The binder covers a surface made mostly of loops, rich in proline and aromatic side chains, with some polar groups available for hydrogen bonds. This surface belongs to the target, an NAD(+) diphosphatase from Gammaproteobacteria.

Target sequence: MWACSSCLGEAFNWLSFTARISIAATAAMKCTSAKSEWAMLCGHCRERYYPQIAPCIIVAIRKDDHILLAQHTRHRNGVYTVLAGFVEVGETLEQAVAREVMEESSIQVKNLRYVTSQPWPFPQSLMTAFMADYHSGEIKIDPKELLDAGWYRYDQLPLLPPPGTVARRLIEDTVALCRADYE

Starting minibinder, 93 residues: SRFRGVLSDEELDIFVRRMREMGLDELGLSDEDMRDLTNIIAYAKKERKSQDEVFFYLDQYLKERGFNEEQRVEITNRAVWAVSRIMYEEFGQ

Folding the sequences together gives this model.
Amino acid sequence: MWACSSCLGEAFNWLSFTARISIAATAAMKCTSAKSEWAMLCGHCRERYYPQIAPCIIVAIRKDDHILLAQHTRHRNGVYTVLAGFVEVGETLEQAVAREVMEESSIQVKNLRYVTSQPWPFPQSLMTAFMADYHSGEIKIDPKELLDAGWYRYDQLPLLPPPGTVARRLIEDTVALCRADYE
Amino acid sequence: SRFRGVLSDEELDIFVRRMREMGLDELGLSDEDMRDLTNIIAYAKKERKSQDEVFFYLDQYLKERGFNEEQRVEITNRAVWAVSRIMYEEFGQ
Repeated sequence: MWACSSCLGEAFNWLSFTARISIAATAAMKCTSAKSEWAMLCGHCRERYYPQIAPCIIVAIRKDDHILLAQHTRHRNGVYTVLAGFVEVGETLEQAVAREVMEESSIQVKNLRYVTSQPWPFPQSLMTAFMADYHSGEIKIDPKELLDAGWYRYDQLPLLPPPGTVARRLIEDTVALCRADYE
Repeated sequence: SRFRGVLSDEELDIFVRRMREMGLDELGLSDEDMRDLTNIIAYAKKERKSQDEVFFYLDQYLKERGFNEEQRVEITNRAVWAVSRIMYEEFGQ
């Protein structure tokens, strides 16, 4: 649900495009679905609002026969997963991978490889999946983002995300590569 | 249940009707299953849960209802997108 940006008054020039769309969605306003396209139409100013799709990256990092797995602060079920984050203004997908990995774990990576993408509706995003190789650094977590992180041997993994997630796909693909190389 | 209170019973009736129109009943889901899935997904959206968390909640629920792994993955994907589409089209969310 979206609120019309011109209905926000004088404070409008301080709001990001994302904030404008969020306000529209929560305002219980006079916006209605357009007939011929995937958009919302403001009944007041007749402006069209299109769905926002946020690109994000998700990356499995391999070091020899180990995979970097982390427990995120938001995930209290004890699941360990790969690193992920939203693309920031002005970044390529590859730049976002390098930045997120460095910010969350203090690791530098190399040999980034696109694997697949998956749309996700909560929030509306396009998850772009990569594999990468360890280049350098020691794991030093950002405690604002992670509760724990470590190198896990491909055959001694902690509790993983359920099947069907992009994270699970990346982990399983990385395990298959490790098995091919080390078994 | 921790998932209750996001949607009214009247709203849930709309979701179930629309989900049946989208063919979700053909996956072996009862009306009560579709209400429960909708409540879980709506809660996860409100709480800004990750994909992993959403799949975890739905996988646990569907396992308790006797669905196998392939069914659980298919149902989860279908339900997440169905609920999201209904939220957008009926409620502008």

However plausible they look, the structures and binding effects here are computed, not measured. Each round alters the running best, and substitutions carry forward only when predicted binding improves.

## Round 1

Which better describes the K49->I, S84->V variant: a stronger binder than the running best, or a weaker one?

Result: A weaker one, as predicted. Binder position 49 still grazes target F122, and position 84, on helix 4, still meets target P121 and F122. Binder Q51 loses target M127. Branched valine may crowd its site, but neither substitution is tested alone.

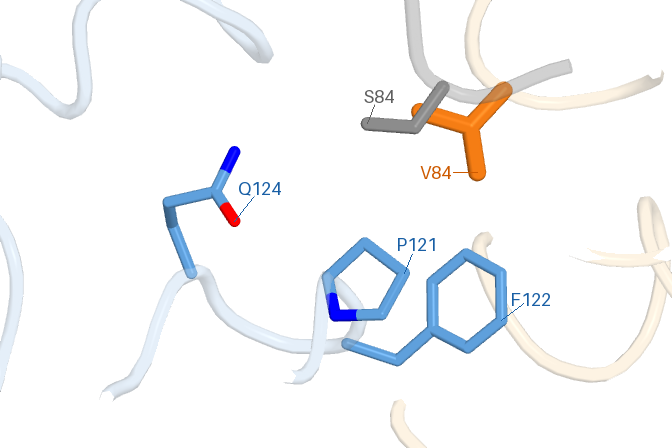
S84->V beside target P121, F122 and Q124, with the old side chain gray, the new one orange and target residues blue. Dashes in these pictures mark polar contacts in a single prediction; the text goes by what most predictions agree on, which may be fewer bonds.

## Round 2

Does V54->M reduce the binder's affinity for the target?

Result: No, it raises predicted affinity and carries forward. On binder helix 3, valine touches only target W120, whereas methionine also reaches F122. The longer, flexible side chain probably covers this aromatic pair better, although binder Y88 loses contact with target W38.

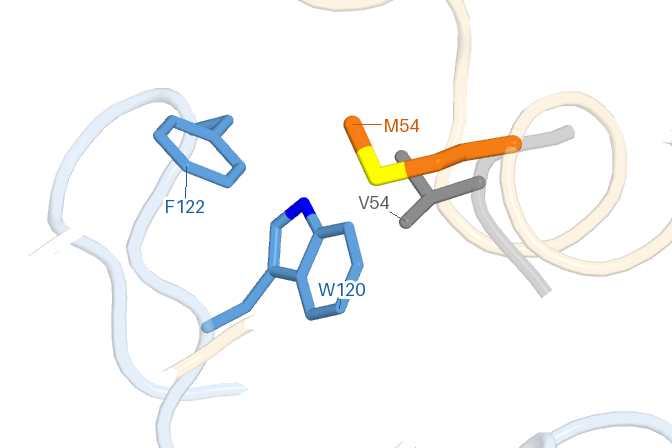
V54->M beside target W120 and F122.

## Round 3

Is S50->D with S84->A something I'd regret ordering?

Result: No, predicted binding improves, and both carry forward. In a binder loop, S50 only brushes target H75, while aspartate hydrogen-bonds to it and forms a salt bridge with target R74. Binder A84 keeps serine's contacts with target P121 and F122. Charge pairing, a small nonpolar side chain against these rings, or both may help.

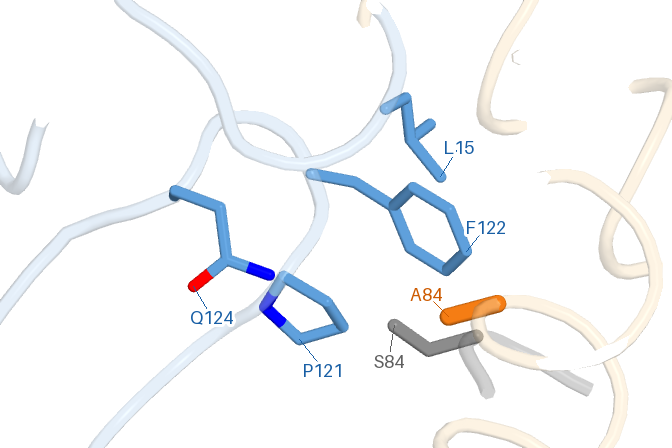
S84->A beside target L15, P121, F122 and Q124.

## Round 4

How does A84->L alter the way the binder recognises the target?

Result: Predicted recognition worsens sharply. Leucine still meets target P121 and F122, but binder V80 loses target W120 and P121, and binder W81 loses W120 too. The extra bulk seems to prop helix 4 away from the surface.

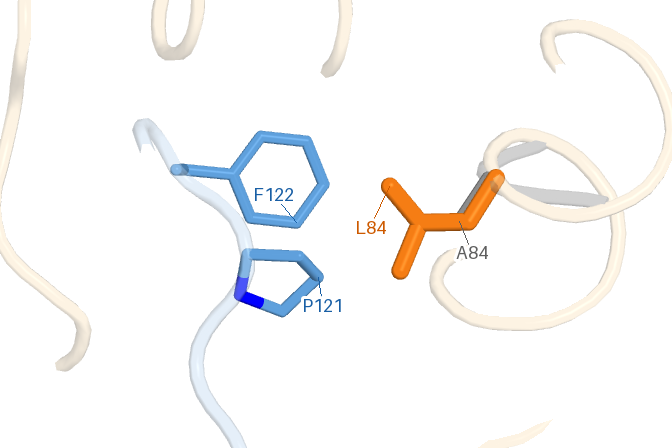
A84->L beside target P121 and F122, with the old binder laid onto the new pose.

## Round 5

Would you keep the K49->H, E69->K variant or drop it?

Result: Either way; predicted binding hardly shifts, so the running best stays. Binder position 49 remains at the fringe of target F122. Binder position 69 rests against target P163 with either charge, suggesting that this contact relies on the side chain's carbon stem.

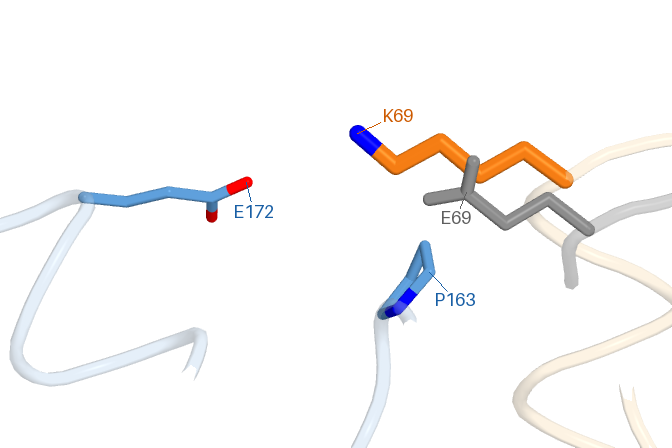
E69->K beside target P163 and E172.

## Round 6

Is the Q51->V, F55->V, G92->Q variant a stronger binder than the running best, or a weaker one?

Result: Neither; predicted binding is similar, and nothing carries forward. Binder V51 keeps target W120 and M127 but gives up T165 and glutamine's hydrogen bonds to Q118 and the V166 backbone. Binder position 55 loses target G164, binder D52 loses target T81 and P161, and binder position 92 no longer skims target A19. The contacts do not explain why these losses cost so little.

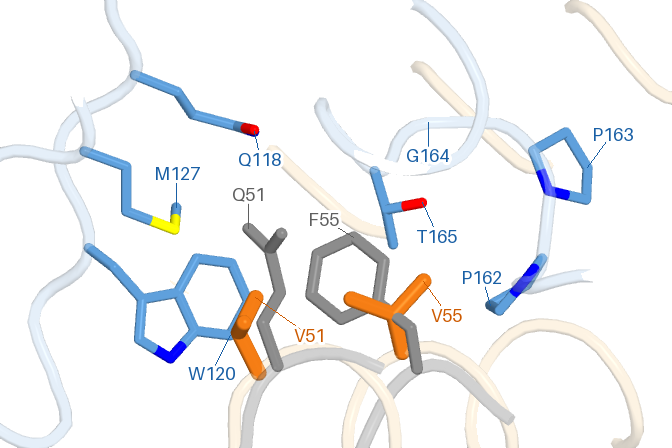
F55->V and Q51->V among target Q118, W120, M127, P162 and T165.

## Round 7

Do F55->I, M87->L and Q93->L reduce the binder's affinity?

Result: No, predicted affinity stays about level, and the running best stands. Binder I55 loses target G164 but retains W120, P162 and T165, while binder L87 meets target F122 as methionine does. Both swaps preserve nonpolar character, which may suffice. The binder's terminal residue 93 makes only glancing contact either way.

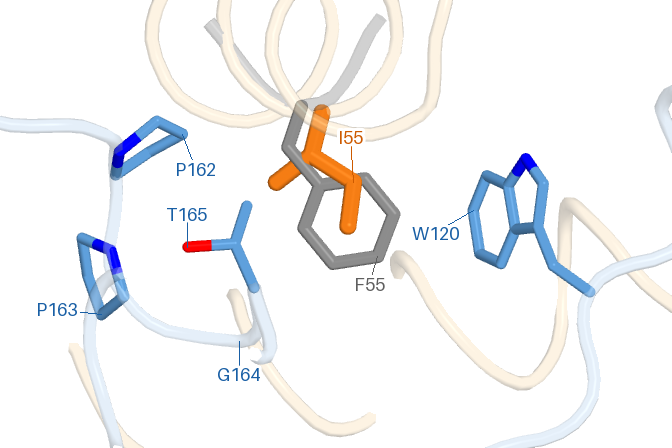
F55->I beside target W120, P162, G164 and T165.

## Round 8

Would I regret ordering Q51->M with E69->K?

Result: Probably; predicted binding gets much worse. Binder M51 lies among target Q118, W120, M127 and T165, but lacks glutamine's hydrogen bonds to Q118 and the V166 backbone. Binder K69 keeps target P163 and sits near the like-charged target R168. Since E69->K is tolerated in round 5, suspicion falls on methionine, though repulsion may contribute.

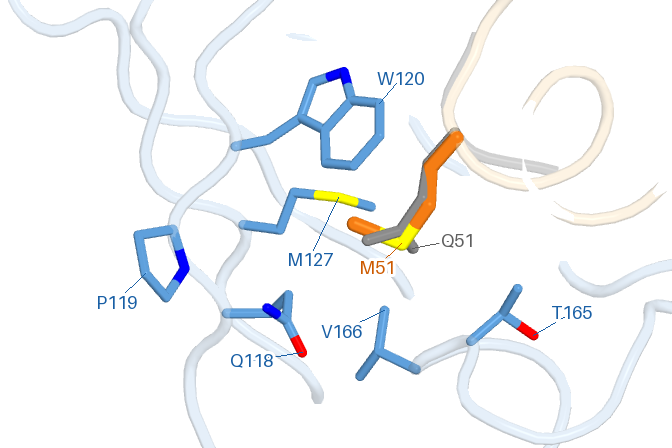
Q51->M among target Q118, W120, M127, T165 and V166.

## Round 9

How do K45->T, Q51->R and Y88->E alter recognition of the target?

Result: Modelled recognition becomes far worse, and the binder shifts position. Of glutamine's partners, binder R51 retains only target W120. Binder T45 has just a faint hold on target F122, binder E88 loses tyrosine's hydrogen bond to target T18, and binder D52 leaves target T81 and P161. Long, charged arginine may fit poorly, but its effect is not isolated.

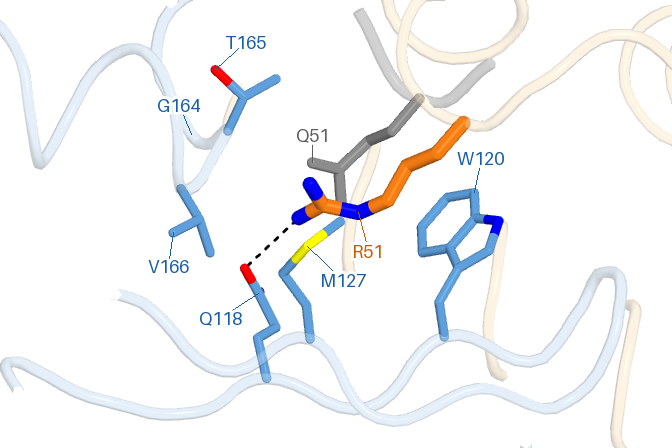
Q51->R among target Q118, W120, M127, T165 and V166.

## Round 10

Would you keep the F55->M variant or drop it?

Result: Keep it; predicted binding improves, making this the running best. Binder M55 retains target W120, G164 and T165 while releasing P162. A flexible chain may settle here more easily than a rigid ring. It also reaches target G164, which the shorter valine and isoleucine miss.

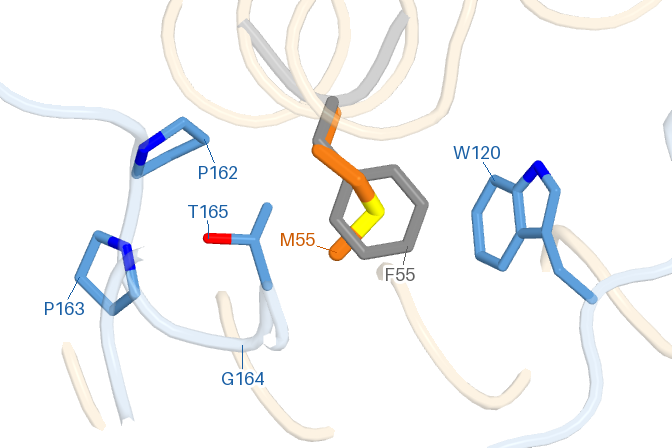
F55->M beside target W120, P162, G164 and T165.

## Round 11

Which better describes the D52->E, E53->D, W81->M variant: stronger than the running best, or weaker?

Result: Weaker, in the prediction. Binder E52 preserves aspartate's contacts, including the hydrogen bond to target T81. The shorter binder D53 loses the salt bridge to target R74, and binder M81 keeps target P121 but loses P119 and W120. Either loss could matter.

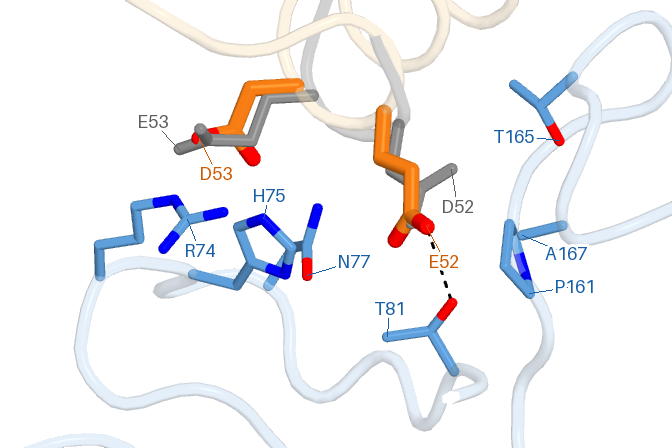
D52->E and E53->D beside target R74, H75, T81 and P161.

## Round 12

Does Q51->W reduce the binder's affinity for the target?

Result: Yes, predicted affinity falls steeply. Tryptophan touches target C56, W120 and M127 but forfeits glutamine's hydrogen bonds. The binder moves, its D52 losing target T81 and P161 and its M55 losing target G164. This lone substitution suggests that the site cannot house a large ring without disturbing helix 3.

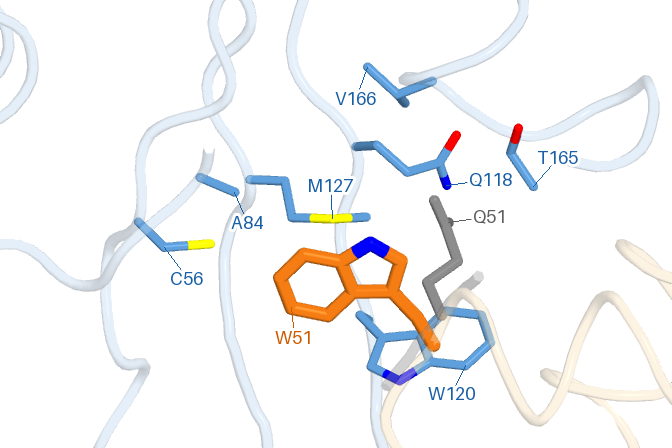
Q51->W among target C56, Q118, W120, M127 and V166.

## Round 13

Is Y88->L something I'd regret ordering, binding-wise?

Result: Not really; predicted binding is essentially unchanged, so tyrosine stays. Binder Y88 has no lasting target contact in the running best, while leucine leans on target L15 and S16. Added contact at this edge apparently contributes little.

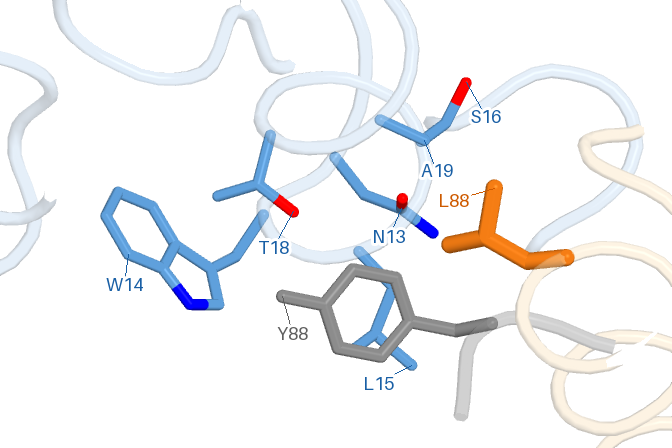
Y88->L beside target L15, S16 and T18.

## Round 14

How does W81->Y alter the way the binder recognises the target?

Result: Predicted recognition worsens. Binder W81 lies across target P119, W120 and P121. Tyrosine keeps P121 and hydrogen-bonds to the P119 backbone, but loses W120. The new bond seems not to replace the coverage of tryptophan's broad ring system.

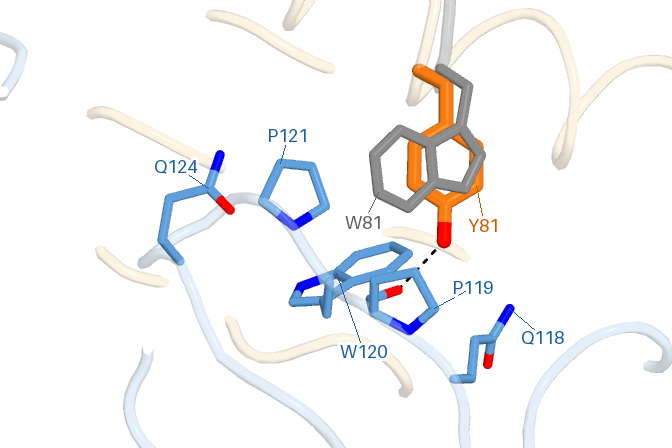
W81->Y beside target P119, W120 and P121.

## Round 15

Would you keep the I41->V, E53->R variant or drop it?

Result: Drop it; predicted binding suffers. Binder position 41 still touches target F122. Binder R53 trades the salt bridge with target R74 for a hydrogen bond to target N77. Binder Q51 also loses its bond to the target V166 backbone, and binder F56 loses target N77 and V79. These wider losses may matter, though neither substitution is isolated.

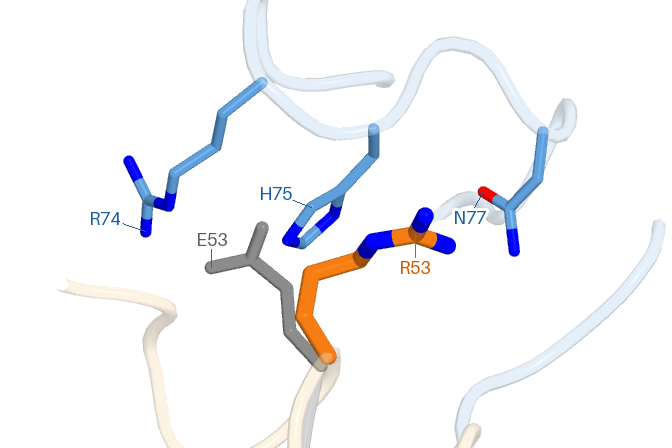
E53->R beside target R74, H75 and N77.

## Round 16

Is the K45->R variant a stronger binder than the running best, or a weaker one?

Result: Neither; it is predicted to bind about equally, so lysine stays. Both side chains extend from binder helix 2 onto target F122, and their similar long stems probably serve the same purpose.

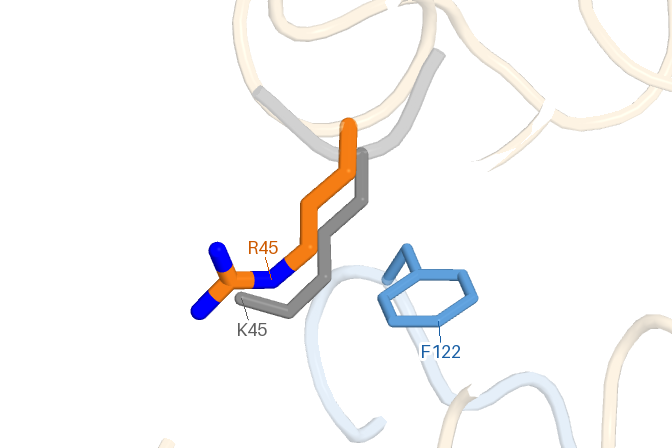
K45->R beside target F122.

## Round 17

Do E53->Y, T76->S and Y88->R reduce the binder's affinity?

Result: No, they raise predicted affinity and carry forward together. Binder Y53 stays against target H75, while binder positions 76 and 88 make no consistent target contact before or after. Target R74 loses its salt bridges to binder positions 50 and 53, and binder D52 loses target H75. Instead, R74 hydrogen-bonds to the binder E47 backbone, and its own backbone bonds to binder K49, despite their nearby like charges. This rearrangement may explain the gain, but no single substitution can be credited.

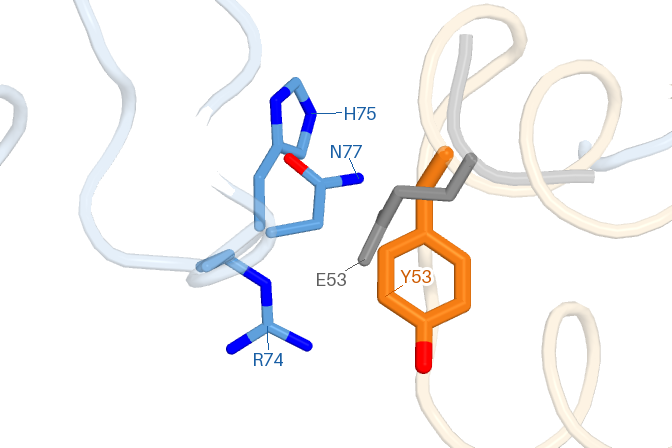
E53->Y beside target R74, H75 and N77.

## What the predictions favor

The round 17 variant is the overall best, with a confidently modelled interface and far better predicted binding than the start. It carries S50->D, E53->Y, V54->M, F55->M, T76->S, S84->A and Y88->R.

Final sequence: SRFRGVLSDEELDIFVRRMREMGLDELGLSDEDMRDLTNIIAYAKKERKDQDYMMFYLDQYLKERGFNEEQRVEISNRAVWAVARIMREEFGQ

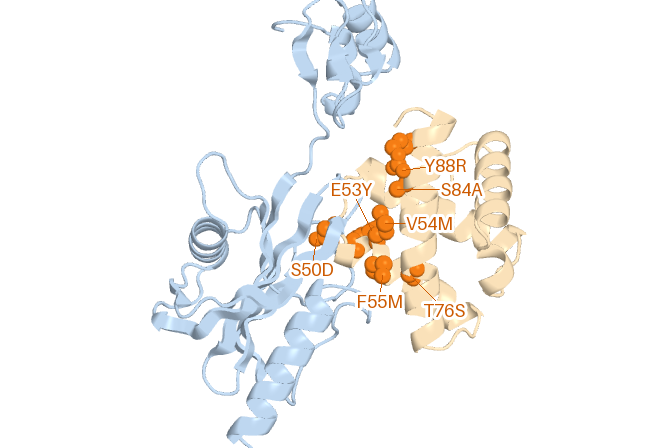
The final complex, with the target pale blue, the binder pale orange and side chains that differ from the start as orange spheres.

The predictions favor close nonpolar coverage of target W120, P121 and F122. On the binder, that means flexible methionines at 54 and 55, broad tryptophan at 81 and a small residue such as alanine at 84, with I41, V80 and M87 alongside.

Among polar positions, they favor keeping binder Q51, which hydrogen-bonds to target Q118 and the V166 backbone, although valine is tolerated in one combination. Binder D50, D52 and Y53 engage the target loop around H75 and T81, where a salt bridge to target R74 appears optional. Binder positions 45, 49, 69 and 88 accept some variation.

The changes to avoid, by these predictions, are long or bulky replacements at binder position 51, added bulk at 84 and smaller side chains at 81.